# Substitutions in a minibinder directed at cytochrome c

## The target and its site

The target is a cytochrome c from an unclassified member of the Nitrospinota, and the chain used here may be one domain of the protein.

Target sequence: MIKVKYFILSTVILAAFGSSSTLFAENANPAGLENPLKAEMQVLDNAFKNLITSIVLNNLSAIEEPFHEVHKAKHKTEEALERKEIVLPKNNDKMAEFTKIDNKFHHELEALIEASRKGDLKKVQKVTHELLDTCIQCHTKFRNL

Starting binder, 63 residues: MSDDDDDELDLEEELYYAEKFLKALARFVEAHELGDDEDMEEAAKELLEVGDKLQKRLRKPWN

This is the structural model for those sequences.
């Protein structure tokens, strides 16, 4: 008798709000009930997965919508940082540099969306390169590894 | 700091997968322009595989 313990892994996730008190205890960020940086990274992860899939399937018009969610998530992170509700993992005394990099990322997101609307695959490639460079620049300075 | 070898390694892995991803993307775009379906499929497989590894590095916690 093989019992893989996986009837329905998805159901455990769907029942998560039924065990809300347990999920509260499992959120490992007690300094903030909701960590906007973590939420932003999840939204960005989804947007990058969608970017890759959209390119491979030659469906460039599908790139745009998840990156609108990235904009929303970044605004929440920016507000939380401004209100001092969270801090960057390191180099918090260099917030002006963080803001400069963050603004650059916003402009590159807009360029990516514009290129995707035009179906300009070469421009999508170029801006994707710029976005990754900007991500790495920010991670190098402000993220714990 | 000379003692931050683990941080250097993690950043190096992020840079490594970003470079591989961008190379796969460039290969895919070129194959698409040339109509080279075999090379485009190969580049697409690499793009998806490297993209998954890159996403894990980029997502590494900010906590």
């Amino acid at each position: 008798m093989i019992k893989v313990k996986y009837f329905i892994l998805s159901t455990v996730i769907l029942a998560a709000f039924g065990s809300s008190s347990t999920l509260f205890a499992e959120n490992a960020n007690p300094a903030g009930l909701e960590n906007p940086l973590k939420a932003e990274m999840q939204v960005l992860d989804n947007a990058f997965k969608n970017l890759i899939t959209s390119i491979v399937l030659n469906n460039l018009s599908a790139i745009e919508e998840p990156f609108h969610e990235v904009h929303k998530a970044k605004h929440k992170t920016e507000e939380a940082l401004e209100r001092k509700e969270i801090v960057l993992p390191k180099n918090n005394d260099k917030m002006a540099e963080f803001t400069k990099i963050d603004n650059k990322f916003h402009h590159e997101l807009e360029a990516l969306i514009e290129a995707s609307r035009k179906g300009d695959l070469k421009k999508v490639q170029k801006v994707t390169h710029e976005l990754l460079d900007t991500c790495i620049q920010c991670h190098t300075k402000f993220r714990n590894l | 700091m000379s003692d931050d070898d683990d941080d250097e390694l993690d950043l190096e892995e992020e840079l490594y997968y970003a470079e591989k991803f961008l190379k796969a993307l460039a290969r895919f775009v070129e194959a698409h322009e040339l109509g080279d379906d075999e090379d485009m499929e190969e580049a697409a497989k690499e793009l998806l595989e490297v993209g998954d590894k890159l996403q894990k590095r980029l997502r590494k916690p900010w906590n």

The site is largely helical. Target residues Phe48, Ile52, Ile55, Val56, Leu132 and Ile136 form a hydrophobic surface, bordered by the charges of Asp45, Lys122 and Arg143. The binder lays two helices across it, and its C-terminal loop reaches target Leu37, Met41, Pro89 and Phe142.

All structures and effects on binding are computed, not measured, and reflect how a predictive model judges the interface. Each step modifies the parent, the best design up to that point, and is compared with it.

## Leu48Gln + Pro61Lys

Predicted affinity is essentially unchanged by Leu48Gln + Pro61Lys. In the binder's second helix, Gln48 rests against target Ile52 and Val56 as the leucine does. In the loop, Lys61, like the proline, only grazes the target's C-terminal residues. Binder Trp62 gains a hydrogen bond to target His139, while binder Arg59 stops packing against target Asp45. Neither substitution is kept.

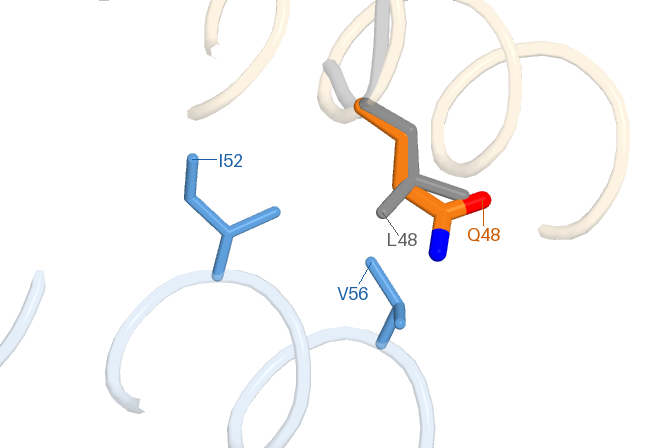
Leu48Gln, with the old side chain in gray, the new one in orange, and target Ile52 and Val56 in blue. The close-ups each come from a single predicted structure, whose polar contacts are dashed; the text counts only contacts that most of the models share.

## Glu14Tyr

With Glu14Tyr, computed binding goes down. The glutamate, in the first helix, touches target Ile136, hydrogen-bonds to His139 and forms a salt bridge with Arg143. Tyrosine preserves the first two interactions and adds packing against target His139 and Leu145, but it carries no charge. The new contacts apparently do not repay the lost salt bridge, and Glu14 stays.

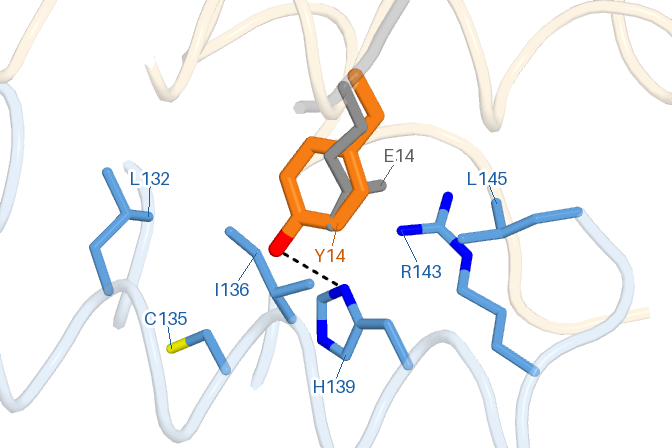
Glu14Tyr among target residues including Ile136, His139, Arg143 and Leu145.

## Asp4Glu + Asp52Glu

Predicted affinity rises with Asp4Glu + Asp52Glu, and this variant becomes the parent. Each substitution lengthens an acidic side chain by one methylene group, one in the N-terminal loop and one in the second helix. Neither position has a lasting contact with the target before or after, so the contacts do not explain the gain, and neither substitution can be credited alone.

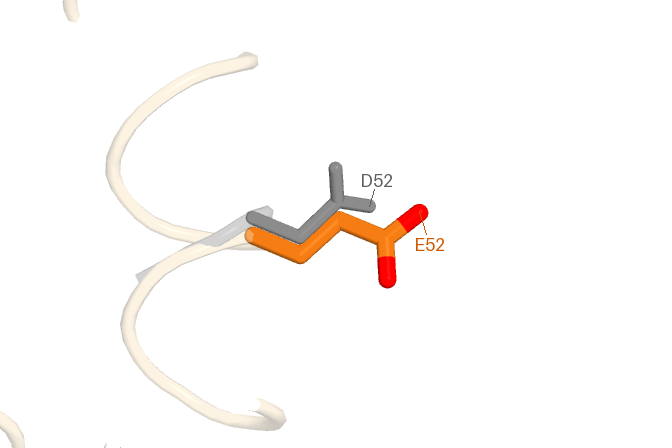
Asp52Glu, with no target residue near enough to be drawn.

## Glu14Gln

Glu14Gln makes predicted affinity fall and is discarded. The amide keeps the hydrogen bond to target His139 but loses both the salt bridge with Arg143 and the contact with Ile136. Binder Asp10 pairs with target Arg143 instead, which seems insufficient compensation when position 14 gives up charge and packing together.

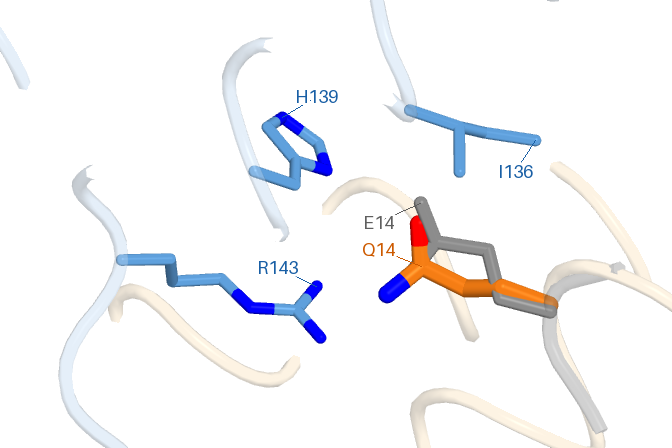
Glu14Gln beside target Ile136, His139 and Arg143.

## Leu25Ile + Leu54Ala

Computed binding goes down sharply for Leu25Ile + Leu54Ala, and the parent stands. There, binder Leu25 lies against target Ile55, Gln125 and Thr128, while binder Leu54 spans target Phe48 and Leu132. The variant cannot be placed reliably on the target. Alanine probably leaves a hydrophobic gap, and the β-branched isoleucine may fit differently, but the step does not separate these effects.

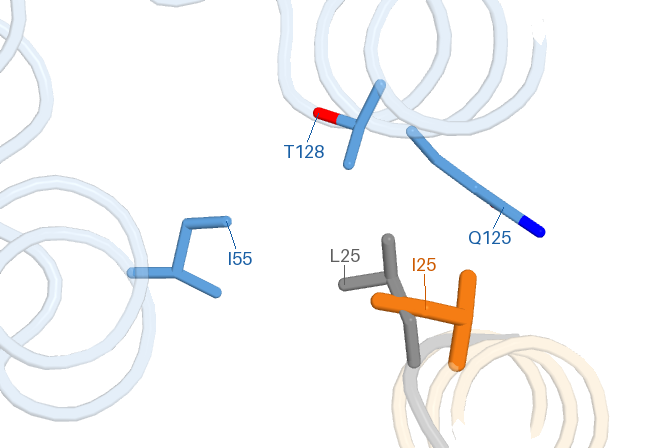
Leu25Ile, superimposed on the parent's pose, with target Ile55, Gln125 and Thr128.

## Asp7Asn + Leu54His

Asp7Asn + Leu54His brings a large fall in predicted affinity and is set aside. The parent's Asp7 touches target Leu145, and its Leu54 meets target Phe48 and Leu132. No dependable bound arrangement emerges for the variant. A polar imidazole between two nonpolar side chains is a plausible cause, although the loss of charge at position 7 may contribute.

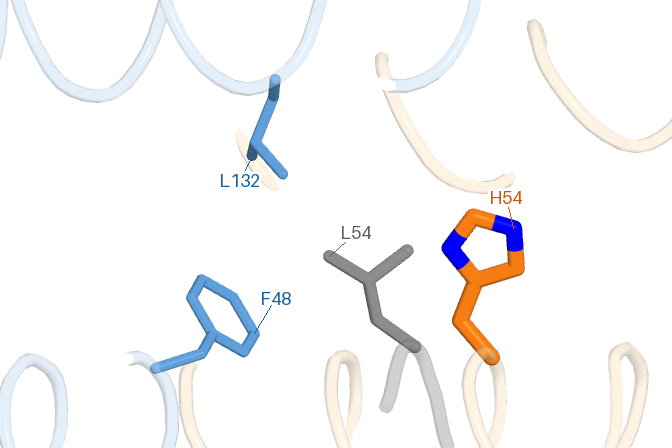
Leu54His, overlaid on the parent's pose, beside target Phe48 and Leu132.

## Trp62Phe

When Trp62Phe is introduced, computed binding goes down, so tryptophan is retained. From the binder's loop, either ring contacts target Leu37, Met41, Pro89, His139, Phe142 and Arg143. Since the partners are the same, the likely difference is one of fit, with the larger indole filling this broad pocket more completely than a phenyl ring.

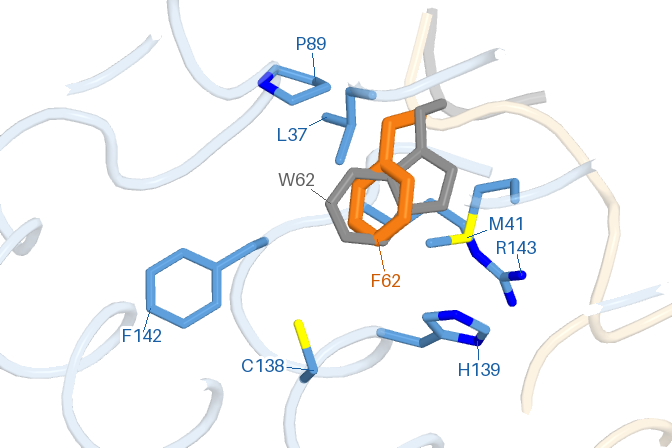
Trp62Phe with target Leu37, Met41, Pro89, Cys138, His139, Phe142 and Arg143.

## Leu47Met + Leu58Lys

Predicted affinity falls steeply with Leu47Met + Leu58Lys, and the pair is dropped. In the parent's second helix, Leu47 contacts target Val56, while Leu58 rests on target His139 and hydrogen-bonds through its backbone to Arg143. The variant's position on the target is uncertain. Lysine would bring a positive charge into a partly hydrophobic setting near target Arg143, which may be costly, but methionine could share the responsibility.

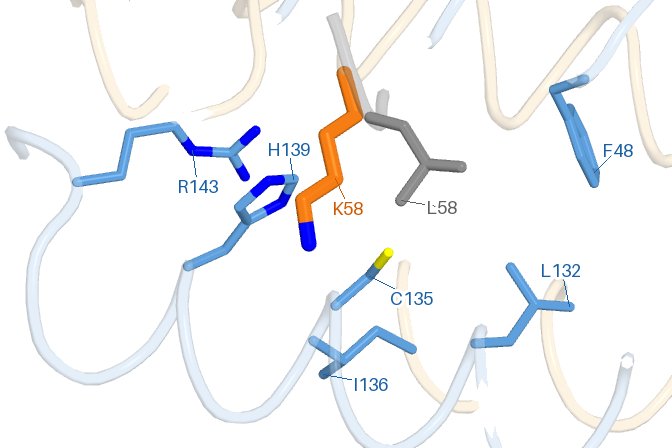
Leu58Lys, placed on the parent's pose, near target Phe48, Leu132, His139 and Arg143.

## Leu11Gln + Leu58Ser

Leu11Gln + Leu58Ser sends computed binding far down and is not kept. Binder position 11 trades its contact with target Thr140 for one with Leu145. Binder Ser58 only brushes target His139 and Arg143, and the backbone hydrogen bonds from binder positions 57 and 58 to that arginine disappear. Leu58 may therefore help seat the end of the second helix, though the simultaneous change at position 11 leaves this unproven.

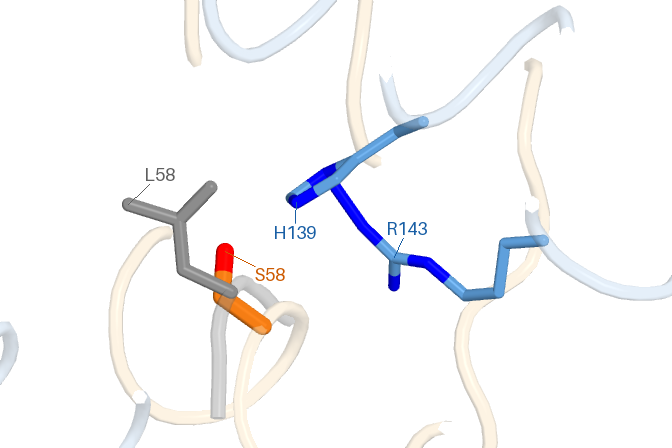
Leu58Ser beside target His139 and Arg143, with the parent overlaid on the variant's pose.

## Asp7Ile + Arg59Tyr

After Asp7Ile + Arg59Tyr, predicted affinity stays about level, and the parent is unchanged. Binder Ile7 has only a glancing contact with target Leu145, where the aspartate packs. At binder position 59, a salt bridge with target Asp45 gives way to aromatic packing against Leu44, Asp45 and Phe48. The binder's Leu58 also gains a backbone hydrogen bond to target His139. These gains and losses may roughly cancel.

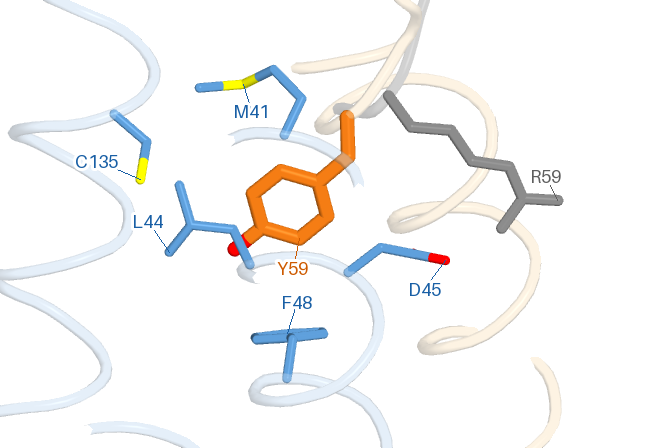
Arg59Tyr with target Met41, Leu44, Asp45, Phe48 and Cys135.

## Phe28Ile + Glu33Asp

A large fall in predicted affinity follows Phe28Ile + Glu33Asp, and both are discarded. In the parent's first helix, Phe28 covers target Ile55 and Val56, and Glu33 forms a salt bridge with target Lys122. The variant yields no trustworthy model of the complex. Both replacements keep the general chemistry but shorten the side chain, so lost reach at either position could be responsible.

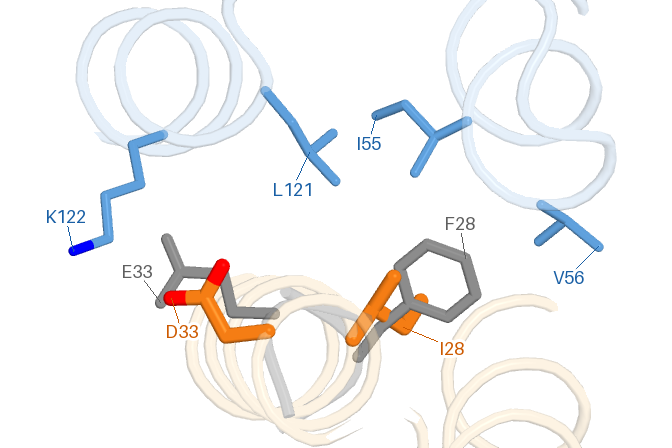
Phe28Ile + Glu33Asp, superimposed on the parent's pose, with target Ile55, Val56, Leu121 and Lys122.

## Glu14Met

Computed binding holds roughly steady with Glu14Met, which is not carried forward. Methionine forfeits the hydrogen bond and the salt bridge but lies against target Ile136, His139 and Leu145. Nearby, target Leu132 gains a contact with binder Ala18 and loses one with binder Phe21. A flexible nonpolar chain seems able to compensate for the polar interactions. Tyrosine reaches the same three residues yet fares worse, perhaps because its rigid ring fits less easily.

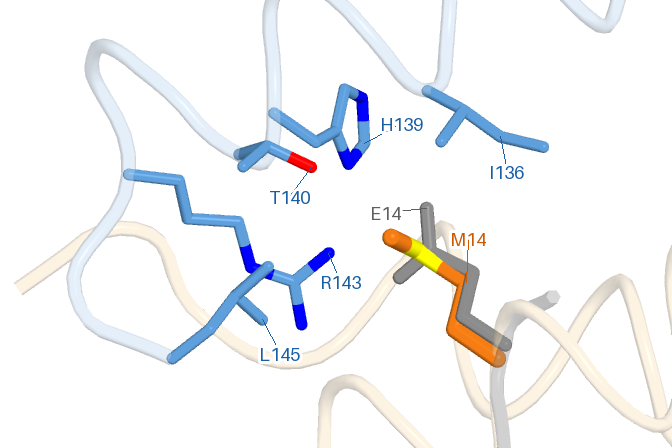
Glu14Met near target Ile136, His139, Thr140, Arg143 and Leu145.

## Leu54Tyr

With Leu54Tyr, predicted affinity falls a long way, and leucine stays. Tyrosine keeps the contact with target Leu132 but loses Phe48, and binder Leu58 no longer packs against target His139. The bulky, hydroxyl-bearing ring appears to disturb the seating of the second helix. This single substitution shows that position 54 is sensitive, consistent with the earlier pairs containing alanine or histidine there.

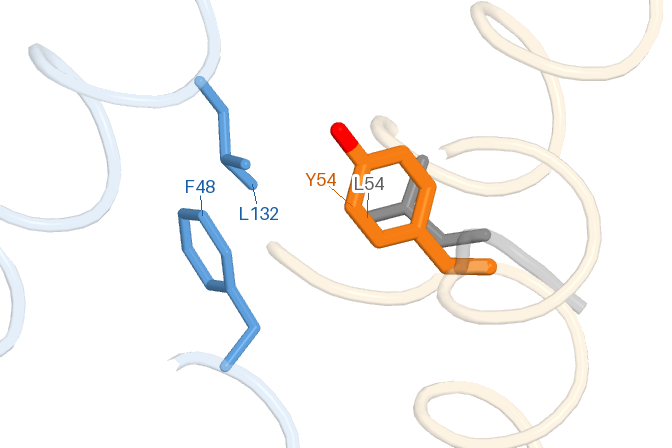
Leu54Tyr beside target Phe48 and Leu132.

## Leu47Phe

Leu47Phe drives computed binding sharply down and is rejected. The parent's leucine touches target Val56, whereas the variant has no reliable placement from which to read contacts. Both side chains are hydrophobic, so shape is the likelier problem: the ring may crowd the target or the binder's own first helix.

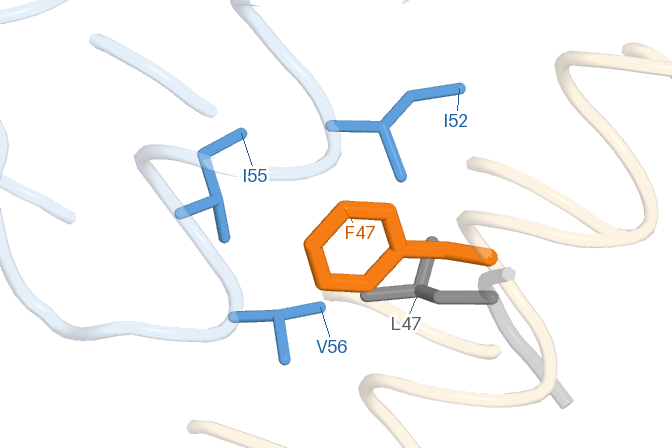
Leu47Phe, overlaid on the parent's pose, with target Ile52, Ile55 and Val56.

## Gln55Asp + Leu58Tyr

For Gln55Asp + Leu58Tyr, predicted affinity falls heavily, leaving the parent in place. Binder Gln55 hydrogen-bonds to the side chain and backbone of target Asp45 and lies against Phe48 and Lys49, while binder Leu58 sits on target His139. How the variant would dock is unresolved. Aspartate could repel target Asp45, tyrosine could be too large for the leucine's space, or both may apply.

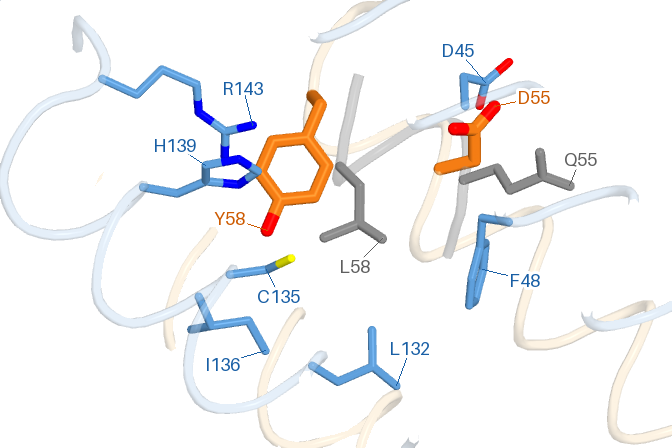
Gln55Asp + Leu58Tyr, placed on the parent's pose, near target Asp45, Phe48, His139 and Arg143.

## Leu15Ile

Computed binding goes up with Leu15Ile, which is carried into the new parent. Both isomers contact target Ile136 from the first helix. Moving the branch closer to the backbone may improve the local fit, but the unchanged contacts do not establish a reason.

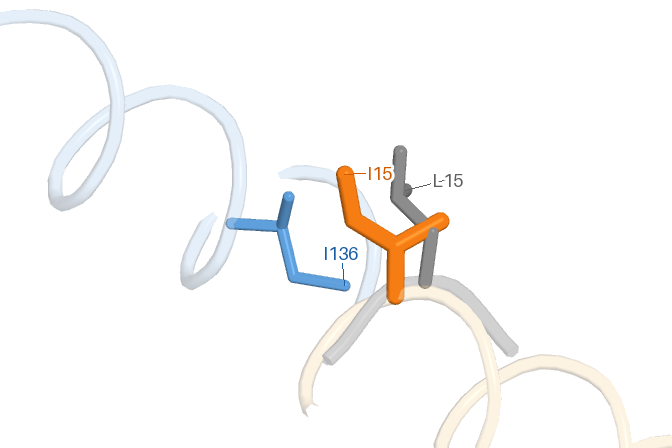
Leu15Ile beside target Ile136.

## Pro61Ala

Predicted affinity falls with Pro61Ala, so proline remains. Either residue makes only slight contact with target Arg143. With alanine, however, binder Leu58 loses its backbone hydrogen bond to that arginine, and binder Lys60 loses its contact with target Leu145. Proline restricts backbone rotation and probably acts by holding its neighbours in position. Lysine is tolerated here alongside Leu48Gln in an earlier parent, so the preference does not seem absolute.

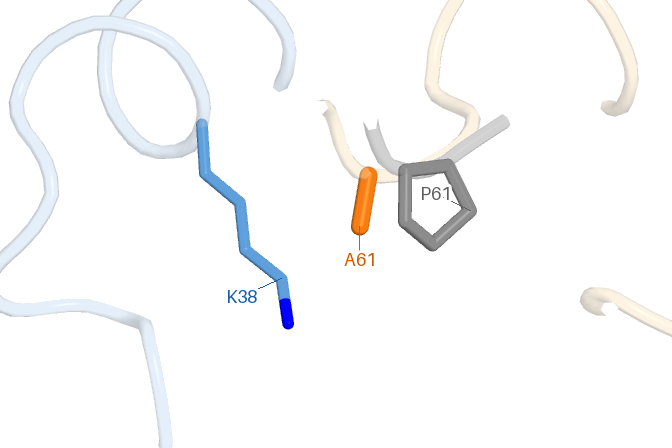
Pro61Ala with target Lys38.

## Gln55Gly

Gln55Gly leaves computed binding about where it is and is not adopted. Glycine gives up both hydrogen bonds to target Asp45 and the packing against Phe48 and Lys49, only skimming the surface. Those interactions apparently contribute little on balance, perhaps because the amide must shed water to make them. The earlier result for Gln55Asp + Leu58Tyr is thus unlikely to stem merely from losing glutamine.

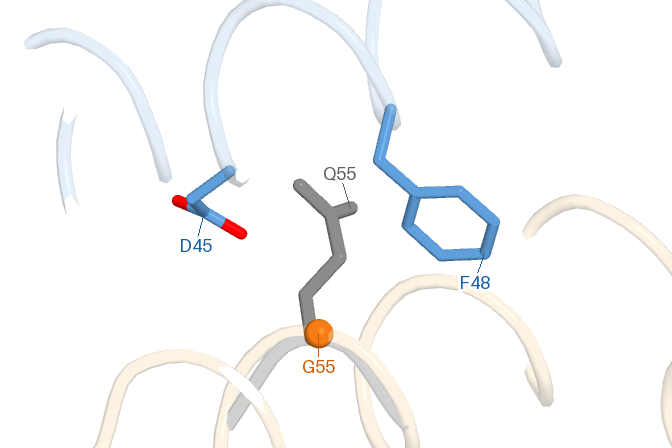
Gln55Gly beside target Asp45 and Phe48, with the parent overlaid on the variant's pose.

## The resulting design

The best design combines Asp4Glu + Leu15Ile + Asp52Glu. Its predicted affinity is far above that of the starting binder, and its interface is modelled with confidence.

Final sequence: MSDEDDDELDLEEEIYYAEKFLKALARFVEAHELGDDEDMEEAAKELLEVGEKLQKRLRKPWN

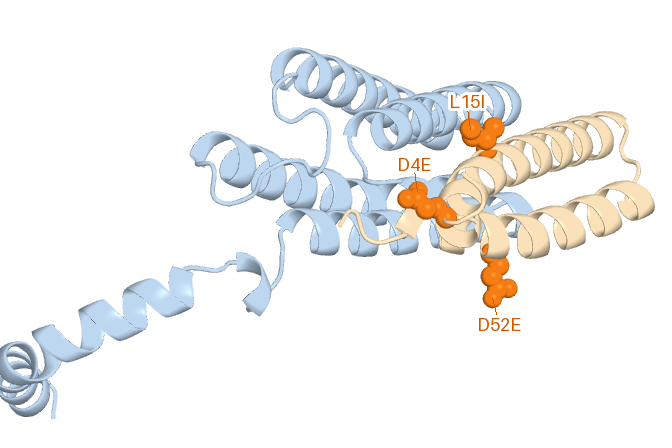
The final complex, with the target in pale blue, the binder in pale orange, and the side chains from Asp4Glu + Leu15Ile + Asp52Glu as orange spheres.

## What the target asks of a binder

The predictions favor a closely fitted hydrophobic face on the two helices. The clearest preferences are for binder Leu47 against target Val56 and binder Leu54 against target Phe48 and Leu132, where the aromatic replacements are very costly. Binder Leu25, Phe28 and Leu58, and the salt bridge from Glu33 to target Lys122, also appear worth preserving, although that evidence comes only from paired substitutions. Opposite target Ile136, binder position 15 does better with isoleucine than with leucine.

Near the target's C-terminus, the predictions favor the large ring of binder Trp62, proline over alanine at position 61, and glutamate or methionine over glutamine or tyrosine at position 14. Binder position 55 can do without its side chain, and positions 7, 48 and 59 accept different chemistry in certain pairs. Glutamates at positions 4 and 52 help together, despite lying outside the contact surface. The changes to avoid are those that markedly alter size, or introduce polarity or charge, at the leucines in positions 47, 54 and probably 58.